Biochemist: Which surface does this 78-residue minibinder cover on its target, a probable deoxyuridine 5'-triphosphate nucleotidohydrolase?

The target sequence is: MTLLSSNELRKLIQATPHLLENAVDIETQIQPNGLELTLKEIKTIEGVGAVDFDNSERKVPDAKPLEFEDDDWIHLPKGIYKVIFNEIVNIPMNLAAIAKPRSSLIRCGATLETAVWDAGYRGRSESMLVVYNSAGFRLKKNARIMQLLFYTLNSEVEEGYSGVYQNENTK

The starting binder is: DESIDRLLDVLFEAADDLELRRGFLEDWLAELQNDPGADPDERQEVQDALARVERNMRKVSAIIEAAQAERARQAAQQ

Predicted starting complex, target first:
Amino acid sequence: MTLLSSNELRKLIQATPHLLENAVDIETQIQPNGLELTLKEIKTIEGVGAVDFDNSERKVPDAKPLEFEDDDWIHLPKGIYKVIFNEIVNIPMNLAAIAKPRSSLIRCGATLETAVWDAGYRGRSESMLVVYNSAGFRLKKNARIMQLLFYTLNSEVEEGYSGVYQNENTK
Amino acid sequence: DESIDRLLDVLFEAADDLELRRGFLEDWLAELQNDPGADPDERQEVQDALARVERNMRKVSAIIEAAQAERARQAAQQ
């Protein structure tokens, strides 16, 4: 098990399928230990969610899109939001990822709580944006907000991610 | 080797960050639980965020354990 370097990540970005699609500026987004994801959409979370063992009674809450202002900024009061990244991630069968909010968010009193980055995942992932600062938080469209850290598995998985989020938000 | 040590370093940092984020959400949840006027939907959203942090803490811990076991096996073979 090893952490991928920026050189290894560049090779995977050039591969087919590309590790990352629809980057805003891939050279800026490649970091020594990972790849940065950028803000596409912000939504409010509405209604009660439910999660069970076999997903037979699972309920994902509704979400309303929020509009950026004419200057591409938005002010978010303290609250919980859903964000969608610009990038589509294609995780190879021999890799998995860990998601970490950029330190700039944490310093502003905000965090991101991510979902799934398992081997074989493809999607434009959704994360929970948590704004715990009582003064709120300002975000710009295409802001770099999340870092993915990729590590090798001991062997390729025979069957990759096949959950309900596969190919999410890819249109 | 050095690349597994580098992975462990970033995993420990991720675990520390998750612990900090858990603390913020626990404090927020406690605030909502003590407020009779609190919005039930906000309380549920904070609970869902906390559950996600706790799930990710368990995931990071499992990866740390697997990486430490692999490092120990490599050291024993050298």
């Amino acid at each position: 098990m090893t952490l991928l370097s920026s050189n290894e990540l560049r090779k995977l970005i050039q591969a087919t399928p590309h590790l990352l699609e629809n980057a805003v500026d891939i050279e800026t987004q490649i970091q020594p230990n990972g790849l940065e994801l950028t803000l596409k959409e912000i939504k409010t979370i509405e209604g009660v969610g439910a999660v069970d063992f076999d997903n037979s009674e699972r309920k994902v809450p509704d979400a309303k899109p929020l509009e950026f202002e004419d200057d591409d900024w938005i002010h978010l009061p303290k609250g919980i939001y859903k964000v969608i990244f610009n990038e589509i991630v294609n995780i190879p069968m021999n890799l998995a990822a860990i998601a970490k909010p950029r330190s700039s968010l944490i310093r502003c009193g905000a965090t991101l709580e991510t979902a799934v980055w398992d081997a074989g995942y493809r999607g434009r992932s959704e994360s929970m944006l948590v704004v715990y600062n009582s003064a709120g938080f300002r975000l710009k469209k295409n802001a770099r907000i999340m870092q993915l850290l990729f590590y090798t598995l001991n062997s390729e998985v025979e069957e990759g991610y096949s959950g309900v989020y596969q190919n999410e938000n890819t249109k | 080797d050095e690349s597994i040590d580098r992975l462990l370093d970033v995993l420990f940092e991720a675990a520390d960050d998750l612990e900090l984020r858990r603390g913020f959400l626990e404090d927020w949840l406690a605030e909502l639980q003590n407020d009779p006027g609190a919005d039930p939907d906000e309380r549920q959203e904070v609970q869902d965020a906390l559950a996600r942090v706790e799930r990710n803490m368990r995931k990071v811990s499992a990866i740390i354990e697997a990486a430490q076991a692999e490092r120990a096996r490599q050291a024993a073979q050298q």

Structural biologist: Its two helices lie across strands and loops, from the target's N-terminal Met1 and Leu3 to a patch around Ile80 and Tyr132. Between them, the target mixes hydrophobic side chains with charged ones such as Lys100 and Glu113. Every structure and change in binding here is computed, not measured.

Biochemist: True or false: with F24M and D41I, the binder no longer binds as well as the starting design.

Structural biologist: False; it is predicted to bind better. In helix 1, flexible Met24 rests against target Tyr132, as the phenylalanine does. In helix 2, Asp41 grazes target Val48, whereas Ile41 has no lasting contact. These contacts don't explain the gain, and neither edit can take sole credit. Both carry forward into the parent, the best design so far, on which each new candidate is built.

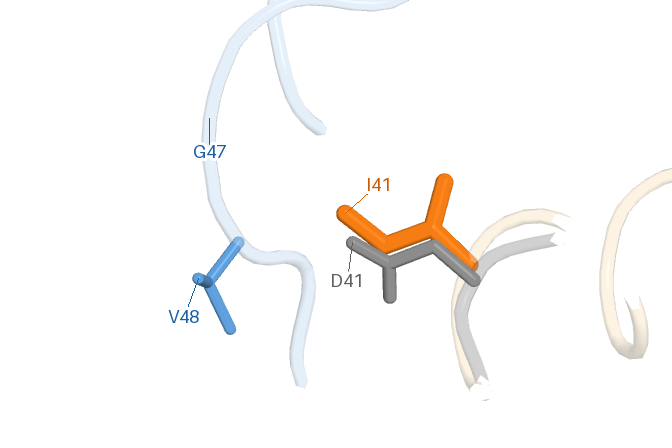
D41I is shown near target Gly47 and Val48, with the old side chain gray, the new one orange and target residues blue. Dashes in these pictures mark polar contacts in a single prediction; the text goes by what most predictions agree on, which may be fewer bonds.

Biochemist: Would the candidate with D17W and E70F bind less well than the parent?

Structural biologist: Yes, far less well in the prediction. In the parent, binder Asp17 brushes target Lys100, while Glu70, late in helix 2, lies against target Met1 and hydrogen-bonds to its backbone. Phenylalanine's side chain cannot make that bond, and either ring may be hard to fit. The candidate has no reliable placement, so the cause is uncertain.

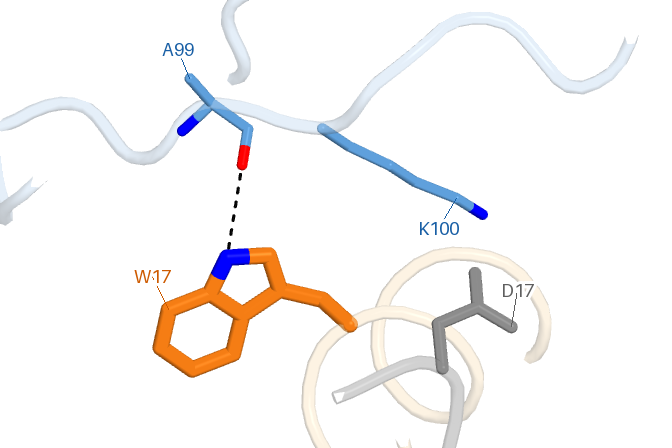
D17W is shown beside target Ala99 and Lys100.

Biochemist: Does I4L retain, exceed or fall short of the parent's binding?

Structural biologist: It is predicted to retain it. Near the start of helix 1, Ile4 only skims target Met1, while leucine, branching farther from the backbone, settles against it. The closer contact brings no clear gain, so the parent stays.

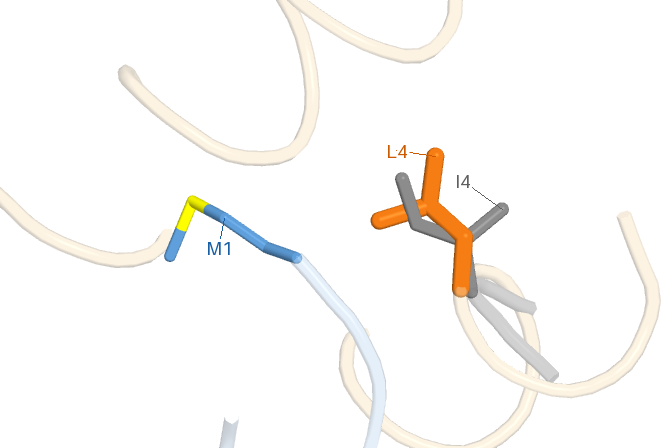
I4L is shown beside target Met1.

Biochemist: Does A14V reduce affinity for the target?

Structural biologist: No, predicted affinity increases. Ala14 in helix 1 hardly reaches target Ile98, whereas valine presses against target Lys100. Its extra methyl groups plausibly fill spare room beside the lysine's hydrocarbon stem. Elsewhere, binder Asn56 gains contact with target Ala115, and binder Lys59 and Ile63 with target Val116, while the losses include Lys59's salt bridge to target Asp118. A14V joins the parent.

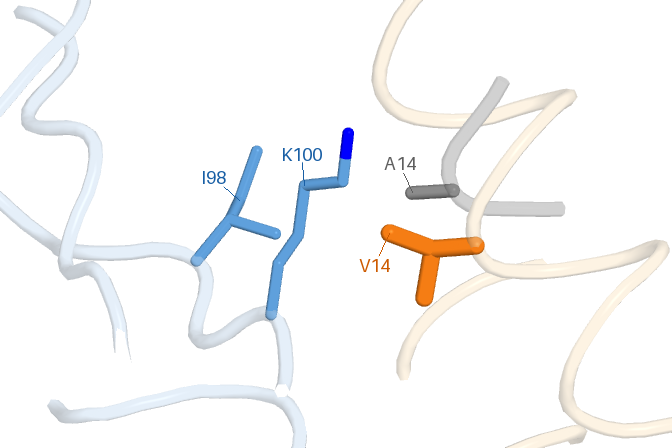
A14V is shown with target Ile98 and Lys100.

Biochemist: How does binding shift, if at all, with W28K and N56Q?

Structural biologist: Computed binding shifts sharply downward. The parent's Trp28, in helix 1, spreads across target Lys78, Gly79, Ile80, Val130 and Tyr132, and its Asn56, in helix 2, meets target Ala115. A slender, charged lysine seems a poor substitute for that broad ring. However, the new contacts cannot be modelled with confidence, and N56Q may contribute too.

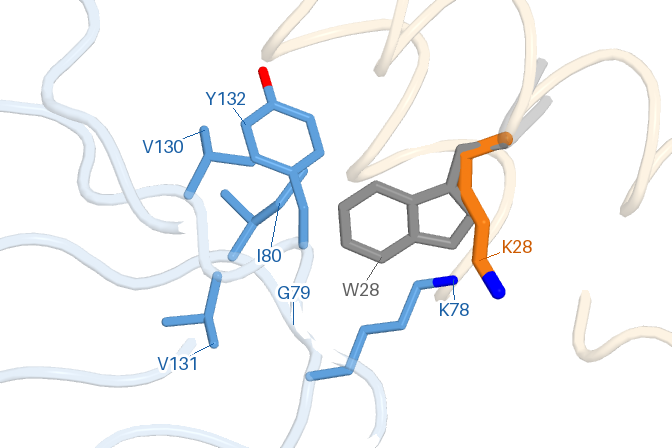
W28K is overlaid on the parent's pose beside target Lys78, Ile80, Val130 and Tyr132.

Biochemist: If I41M and E70N were the only differences from the parent, would binding remain the same?

Structural biologist: Yes, it is expected to stay about the same. Binder Ile41 now skirts target Ile45 and Gly47, and the longer methionine lies against Gly47 and Val48. Binder Asn70 keeps glutamate's contact and hydrogen bond with target Met1 and adds a bond to target Asn154, suggesting that position 70 needs no negative charge. Neither edit is kept.

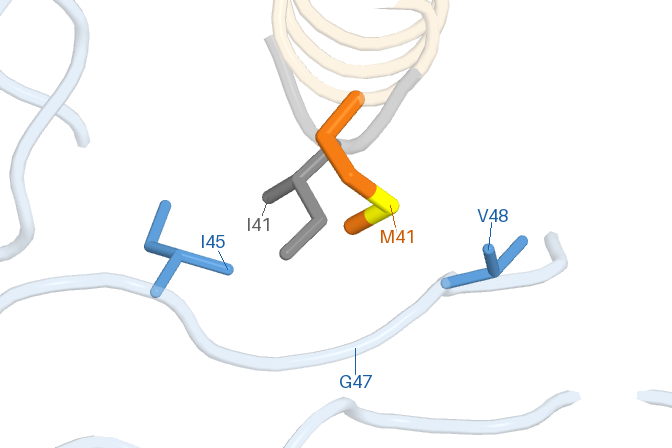
I41M is shown with target Ile45, Gly47 and Val48.

Biochemist: True or false: with D48H and R52Y, the binder no longer binds as well as the parent.

Structural biologist: False; modelled binding is about equal. In helix 2, position 48 just grazes target Met128 with either side chain. Tyr52 lies against target Glu113 and Met128 as arginine does, so covering that surface may matter more than carrying a charge. The parent is unchanged.

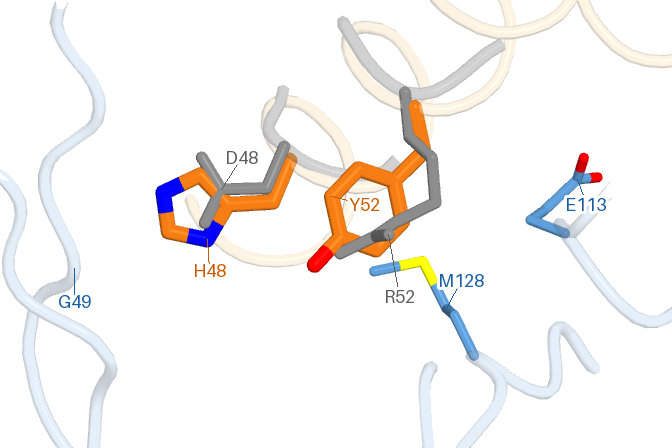
R52Y and D48H are shown with target Gly49, Glu113 and Met128.

Biochemist: Would the candidate with L7M and D48R bind less well than the parent?

Structural biologist: No, about as well, by prediction. Met7 in helix 1 occupies leucine's place among target Met1, Leu3 and Tyr151, as one might expect of a similarly sized hydrophobic residue. Binder Arg48 remains at the fringe of target Met128, and binder Ala66 and Ala67 lose touch with Met1. Neither edit carries forward.

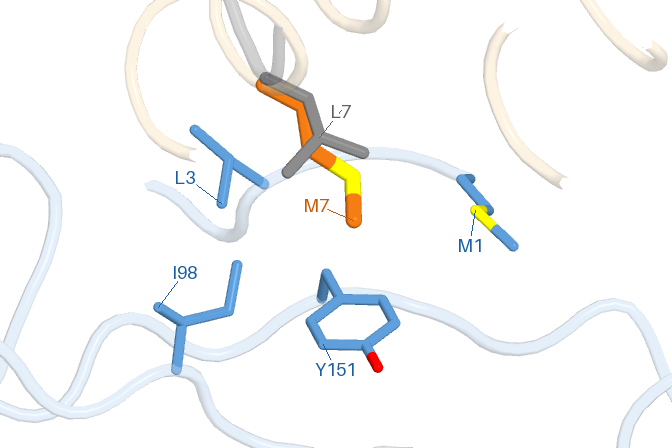
L7M is shown among target Met1, Leu3, Ile98 and Tyr151.

Biochemist: With R21H and E45Q, does the candidate retain, exceed or fall short of the parent's binding?

Structural biologist: It retains it, as computed. Arg21 in helix 1 touches target Thr111 and forms a salt bridge with target Glu113; histidine gives up the bridge but keeps Thr111 and reaches target Val130. In helix 2, Gln45 sits more loosely than glutamate on target Ile45 and Ile80. New contacts may compensate, including binder Val14 against target Ile98. The parent stays.

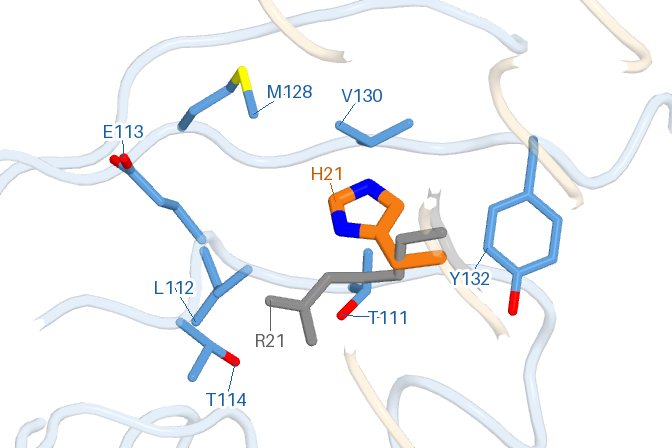
R21H is shown with target Thr111, Glu113, Val130 and their neighbors.

Biochemist: Do S3G and L20W reduce affinity?

Structural biologist: No, modelled affinity rises. At the start of helix 1, Ser3 leans on target Thr2, whereas Gly3 makes a backbone-to-backbone hydrogen bond with target Leu3. Binder Arg6 also gains a bond to Leu3's backbone, so removing a side chain may let the chains approach. Binder Leu20 has no stable contact, and tryptophan only brushes target Tyr132. Their contributions cannot be separated, and both enter the parent.

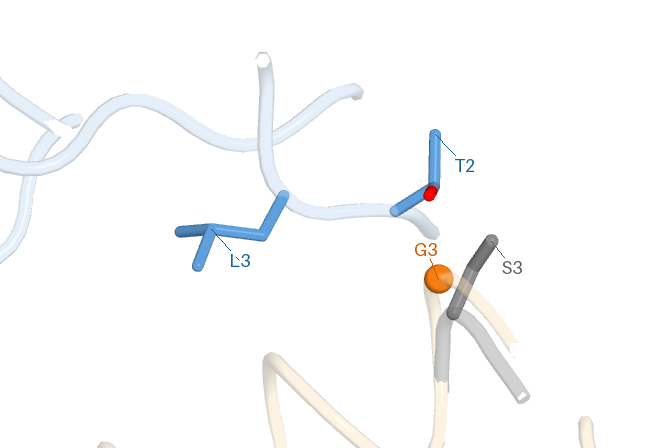
S3G is shown beside target Thr2 and Leu3.

Biochemist: How does binding shift, if at all, with R21Q and N56P?

Structural biologist: It shifts far downward in the prediction. Binder Gln21 still touches target Thr111 but loses arginine's hydrogen bonds to it and to the Leu112 backbone, along with the Glu113 salt bridge. Binder Pro56 leaves target Ala115 and scarcely meets Glu113 and Thr114. Proline lacks the backbone hydrogen needed in mid-helix and may distort helix 2, though either edit could be costly.

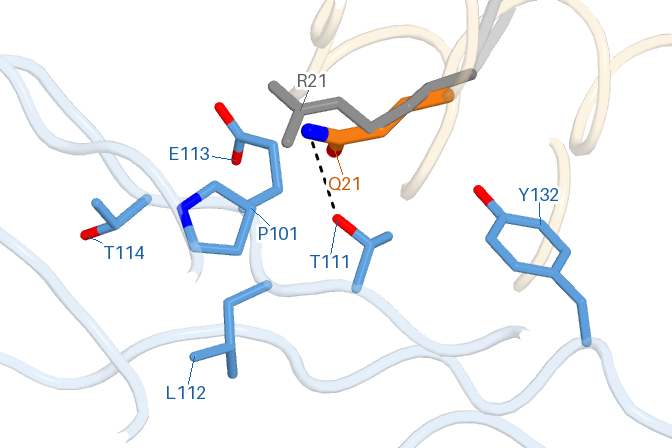
R21Q is shown with target Thr111, Leu112, Glu113 and their neighbors.

Biochemist: If E31A and K59V were the only differences, would binding remain the same?

Structural biologist: No, predicted binding falls steeply. The parent's Glu31, in helix 1, forms a salt bridge with target Lys78, which alanine cannot do. Its Lys59, in helix 2, lies along target Val116, and valine is shorter and less suited to a helix. Either change could matter, but there is no trustworthy structure of this complex to show how.

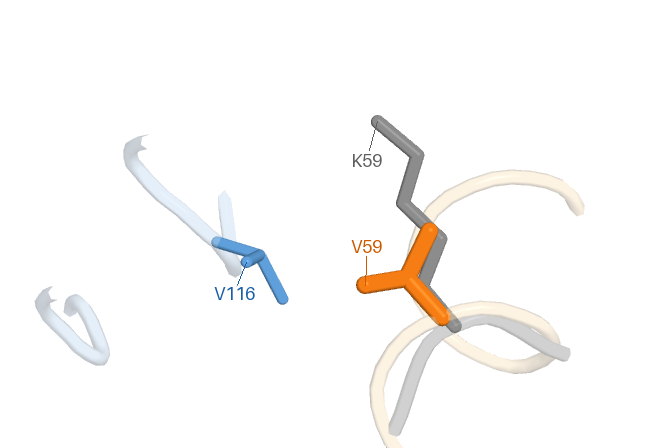
K59V is overlaid on the parent's pose beside target Val116.

Biochemist: True or false: with I4L and E45Q, the binder no longer binds as well as the parent.

Structural biologist: False; it is expected to bind better. Binder Leu4 turns a glancing contact with target Met1 into a fuller one, while binder Gln45 keeps glutamate's contact with target Ile80. A neutral amide may suit that hydrophobic neighbor. Yet on earlier parents neither I4L alone nor E45Q with R21H gives a gain, so the benefit may depend on context. Both edits are kept.

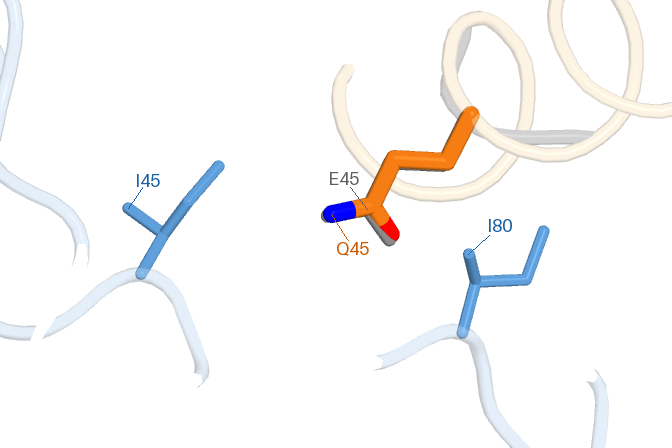
E45Q is shown with target Ile45 and Ile80.

Biochemist: Would the candidate with L25I and N56Q bind less well than the parent?

Structural biologist: Yes, much less well, as modelled. Ile25 in helix 1 preserves leucine's contact with target Tyr132. Binder Gln56 still meets target Ala115 and even adds a hydrogen bond to the backbone of target Val116. The contacts don't account for the drop, but position 56 is again involved, which hints that asparagine fits there especially well.

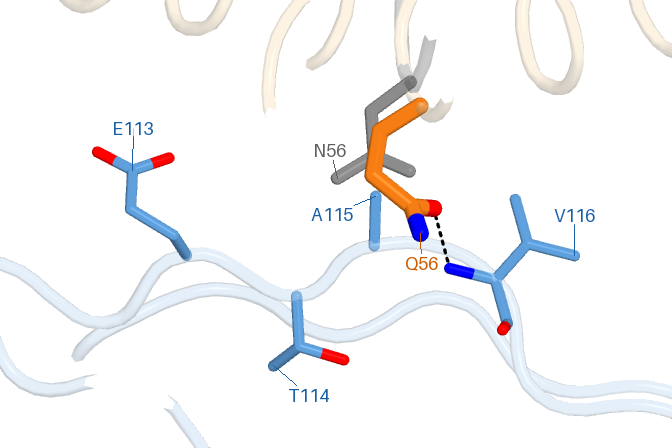
N56Q is shown with target Glu113, Thr114, Ala115 and Val116.

Biochemist: Does D17M retain, exceed or fall short of the parent's binding?

Structural biologist: It is computed to retain it. Asp17 in helix 1 now lies just within reach of target Ile106, and methionine makes fuller, hydrophobic contact there. The aspartate's charge therefore seems dispensable, but the swap offers no clear advantage and is not kept.

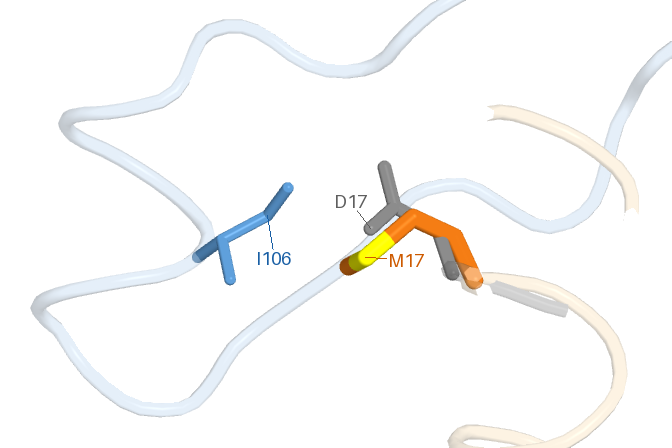
D17M is shown beside target Ile106.

Biochemist: Does A49S reduce affinity?

Structural biologist: Yes, predicted affinity decreases. Ala49 in helix 2 sits against target Met128, and serine trades that contact for a hydrogen bond to target Glu113. Binder Arg21 also loses its close fit against Glu113, as does binder Trp28 against target Val130. The new bond probably fails to repay the cost of moving a hydroxyl from water into a largely nonpolar spot. Alanine stays.

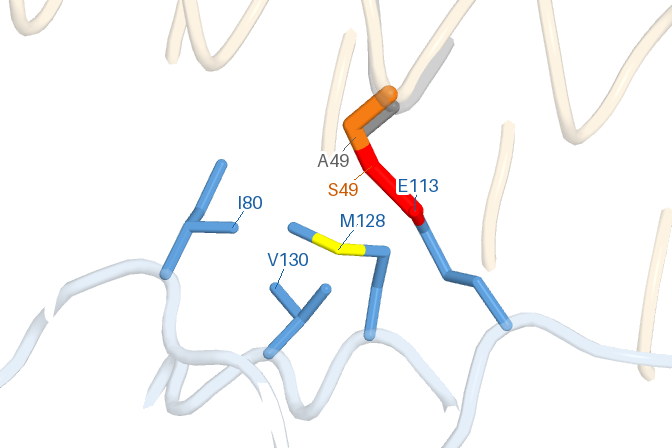
A49S is shown with target Ile80, Glu113, Met128 and Val130.

Biochemist: How does binding shift, if at all, with W28H and I63M?

Structural biologist: Expected binding shifts a long way down. In the parent, Trp28 covers the target patch around Ile80 and Tyr132, and Ile63 in helix 2 meets target Val116 and Tyr151. Histidine is smaller and more polar than tryptophan and probably covers less, but I63M may share the blame. The candidate's placement is too uncertain to give new contacts.

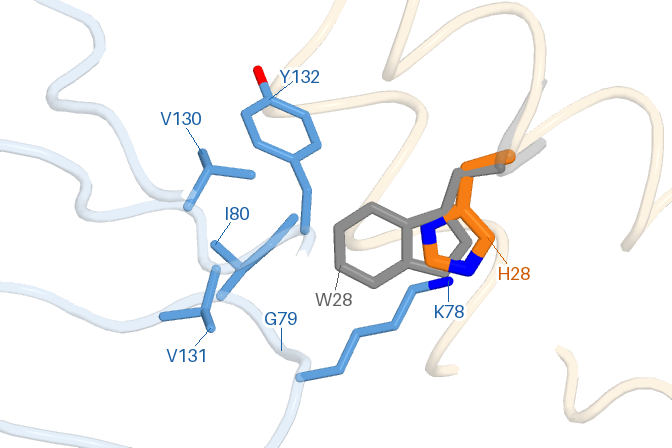
W28H is overlaid on the parent's pose beside target Lys78, Ile80, Val130 and Tyr132.

Biochemist: If D17M and R21N were the only differences, would binding remain the same?

Structural biologist: Yes, predicted binding is about level. Binder Asn21 loses arginine's salt bridge to target Glu113, but still touches target Thr111 and hydrogen-bonds to target Tyr132. Binder Met17 goes beyond aspartate's faint contact to lie against target Lys100, Pro101 and Ile106, and binder Arg52 now pairs with Glu113. These gains may offset the loss. The parent stays.

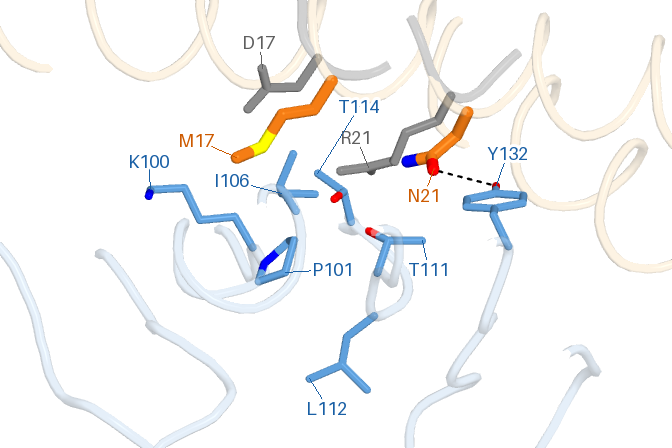
R21N and D17M are shown with target Lys100, Pro101, Ile106, Thr111 and Tyr132.

Biochemist: Which design is best overall?

Structural biologist: The one carrying S3G, I4L, A14V, L20W, F24M, D41I and E45Q. It is predicted to bind far better than the start, with a confidently modelled interface.

Its sequence is: DEGLDRLLDVLFEVADDLEWRRGMLEDWLAELQNDPGADPIERQQVQDALARVERNMRKVSAIIEAAQAERARQAAQQ

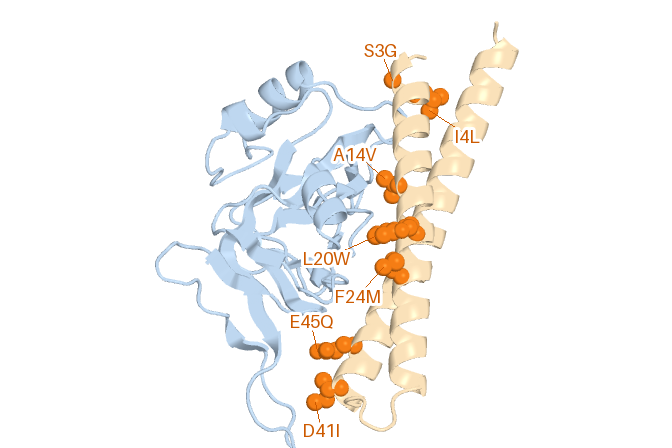
The whole final complex is shown with the target pale blue, the binder pale orange and side chains that differ from the start as orange spheres.

Biochemist: What does this target want from a binder?

Structural biologist: The predictions favor hydrophobic coverage along helix 1: Leu4 and Leu7 at the target's N-terminus, Val10 on target Leu149, Leu11 and Val14 around target Ile98, and Met24, Leu25 and the broad Trp28 around target Tyr132. Valine at 14 is the only gain traced to a single edit; Gly3, with its backbone hydrogen bond, comes as part of a pair. On helix 2, they favor small, nonpolar Ala49 against target Met128, and the best design keeps Asn56 on target Ala115 and Lys59 and Ile63 on target Val116.

It also pairs binder Glu13, Arg21 and Glu31 with target Lys100, Glu113 and Lys78, respectively, although Arg21 appears replaceable when other contacts compensate. Binder positions 17, 41, 48, 52 and 70 accept some variety too. The predictions argue against serine at 49. Less certainly, because the edits come in pairs, they also argue against shrinking Trp28, replacing Asn56, putting large aromatics at both 17 and 70, or giving up Glu31 and Lys59 together.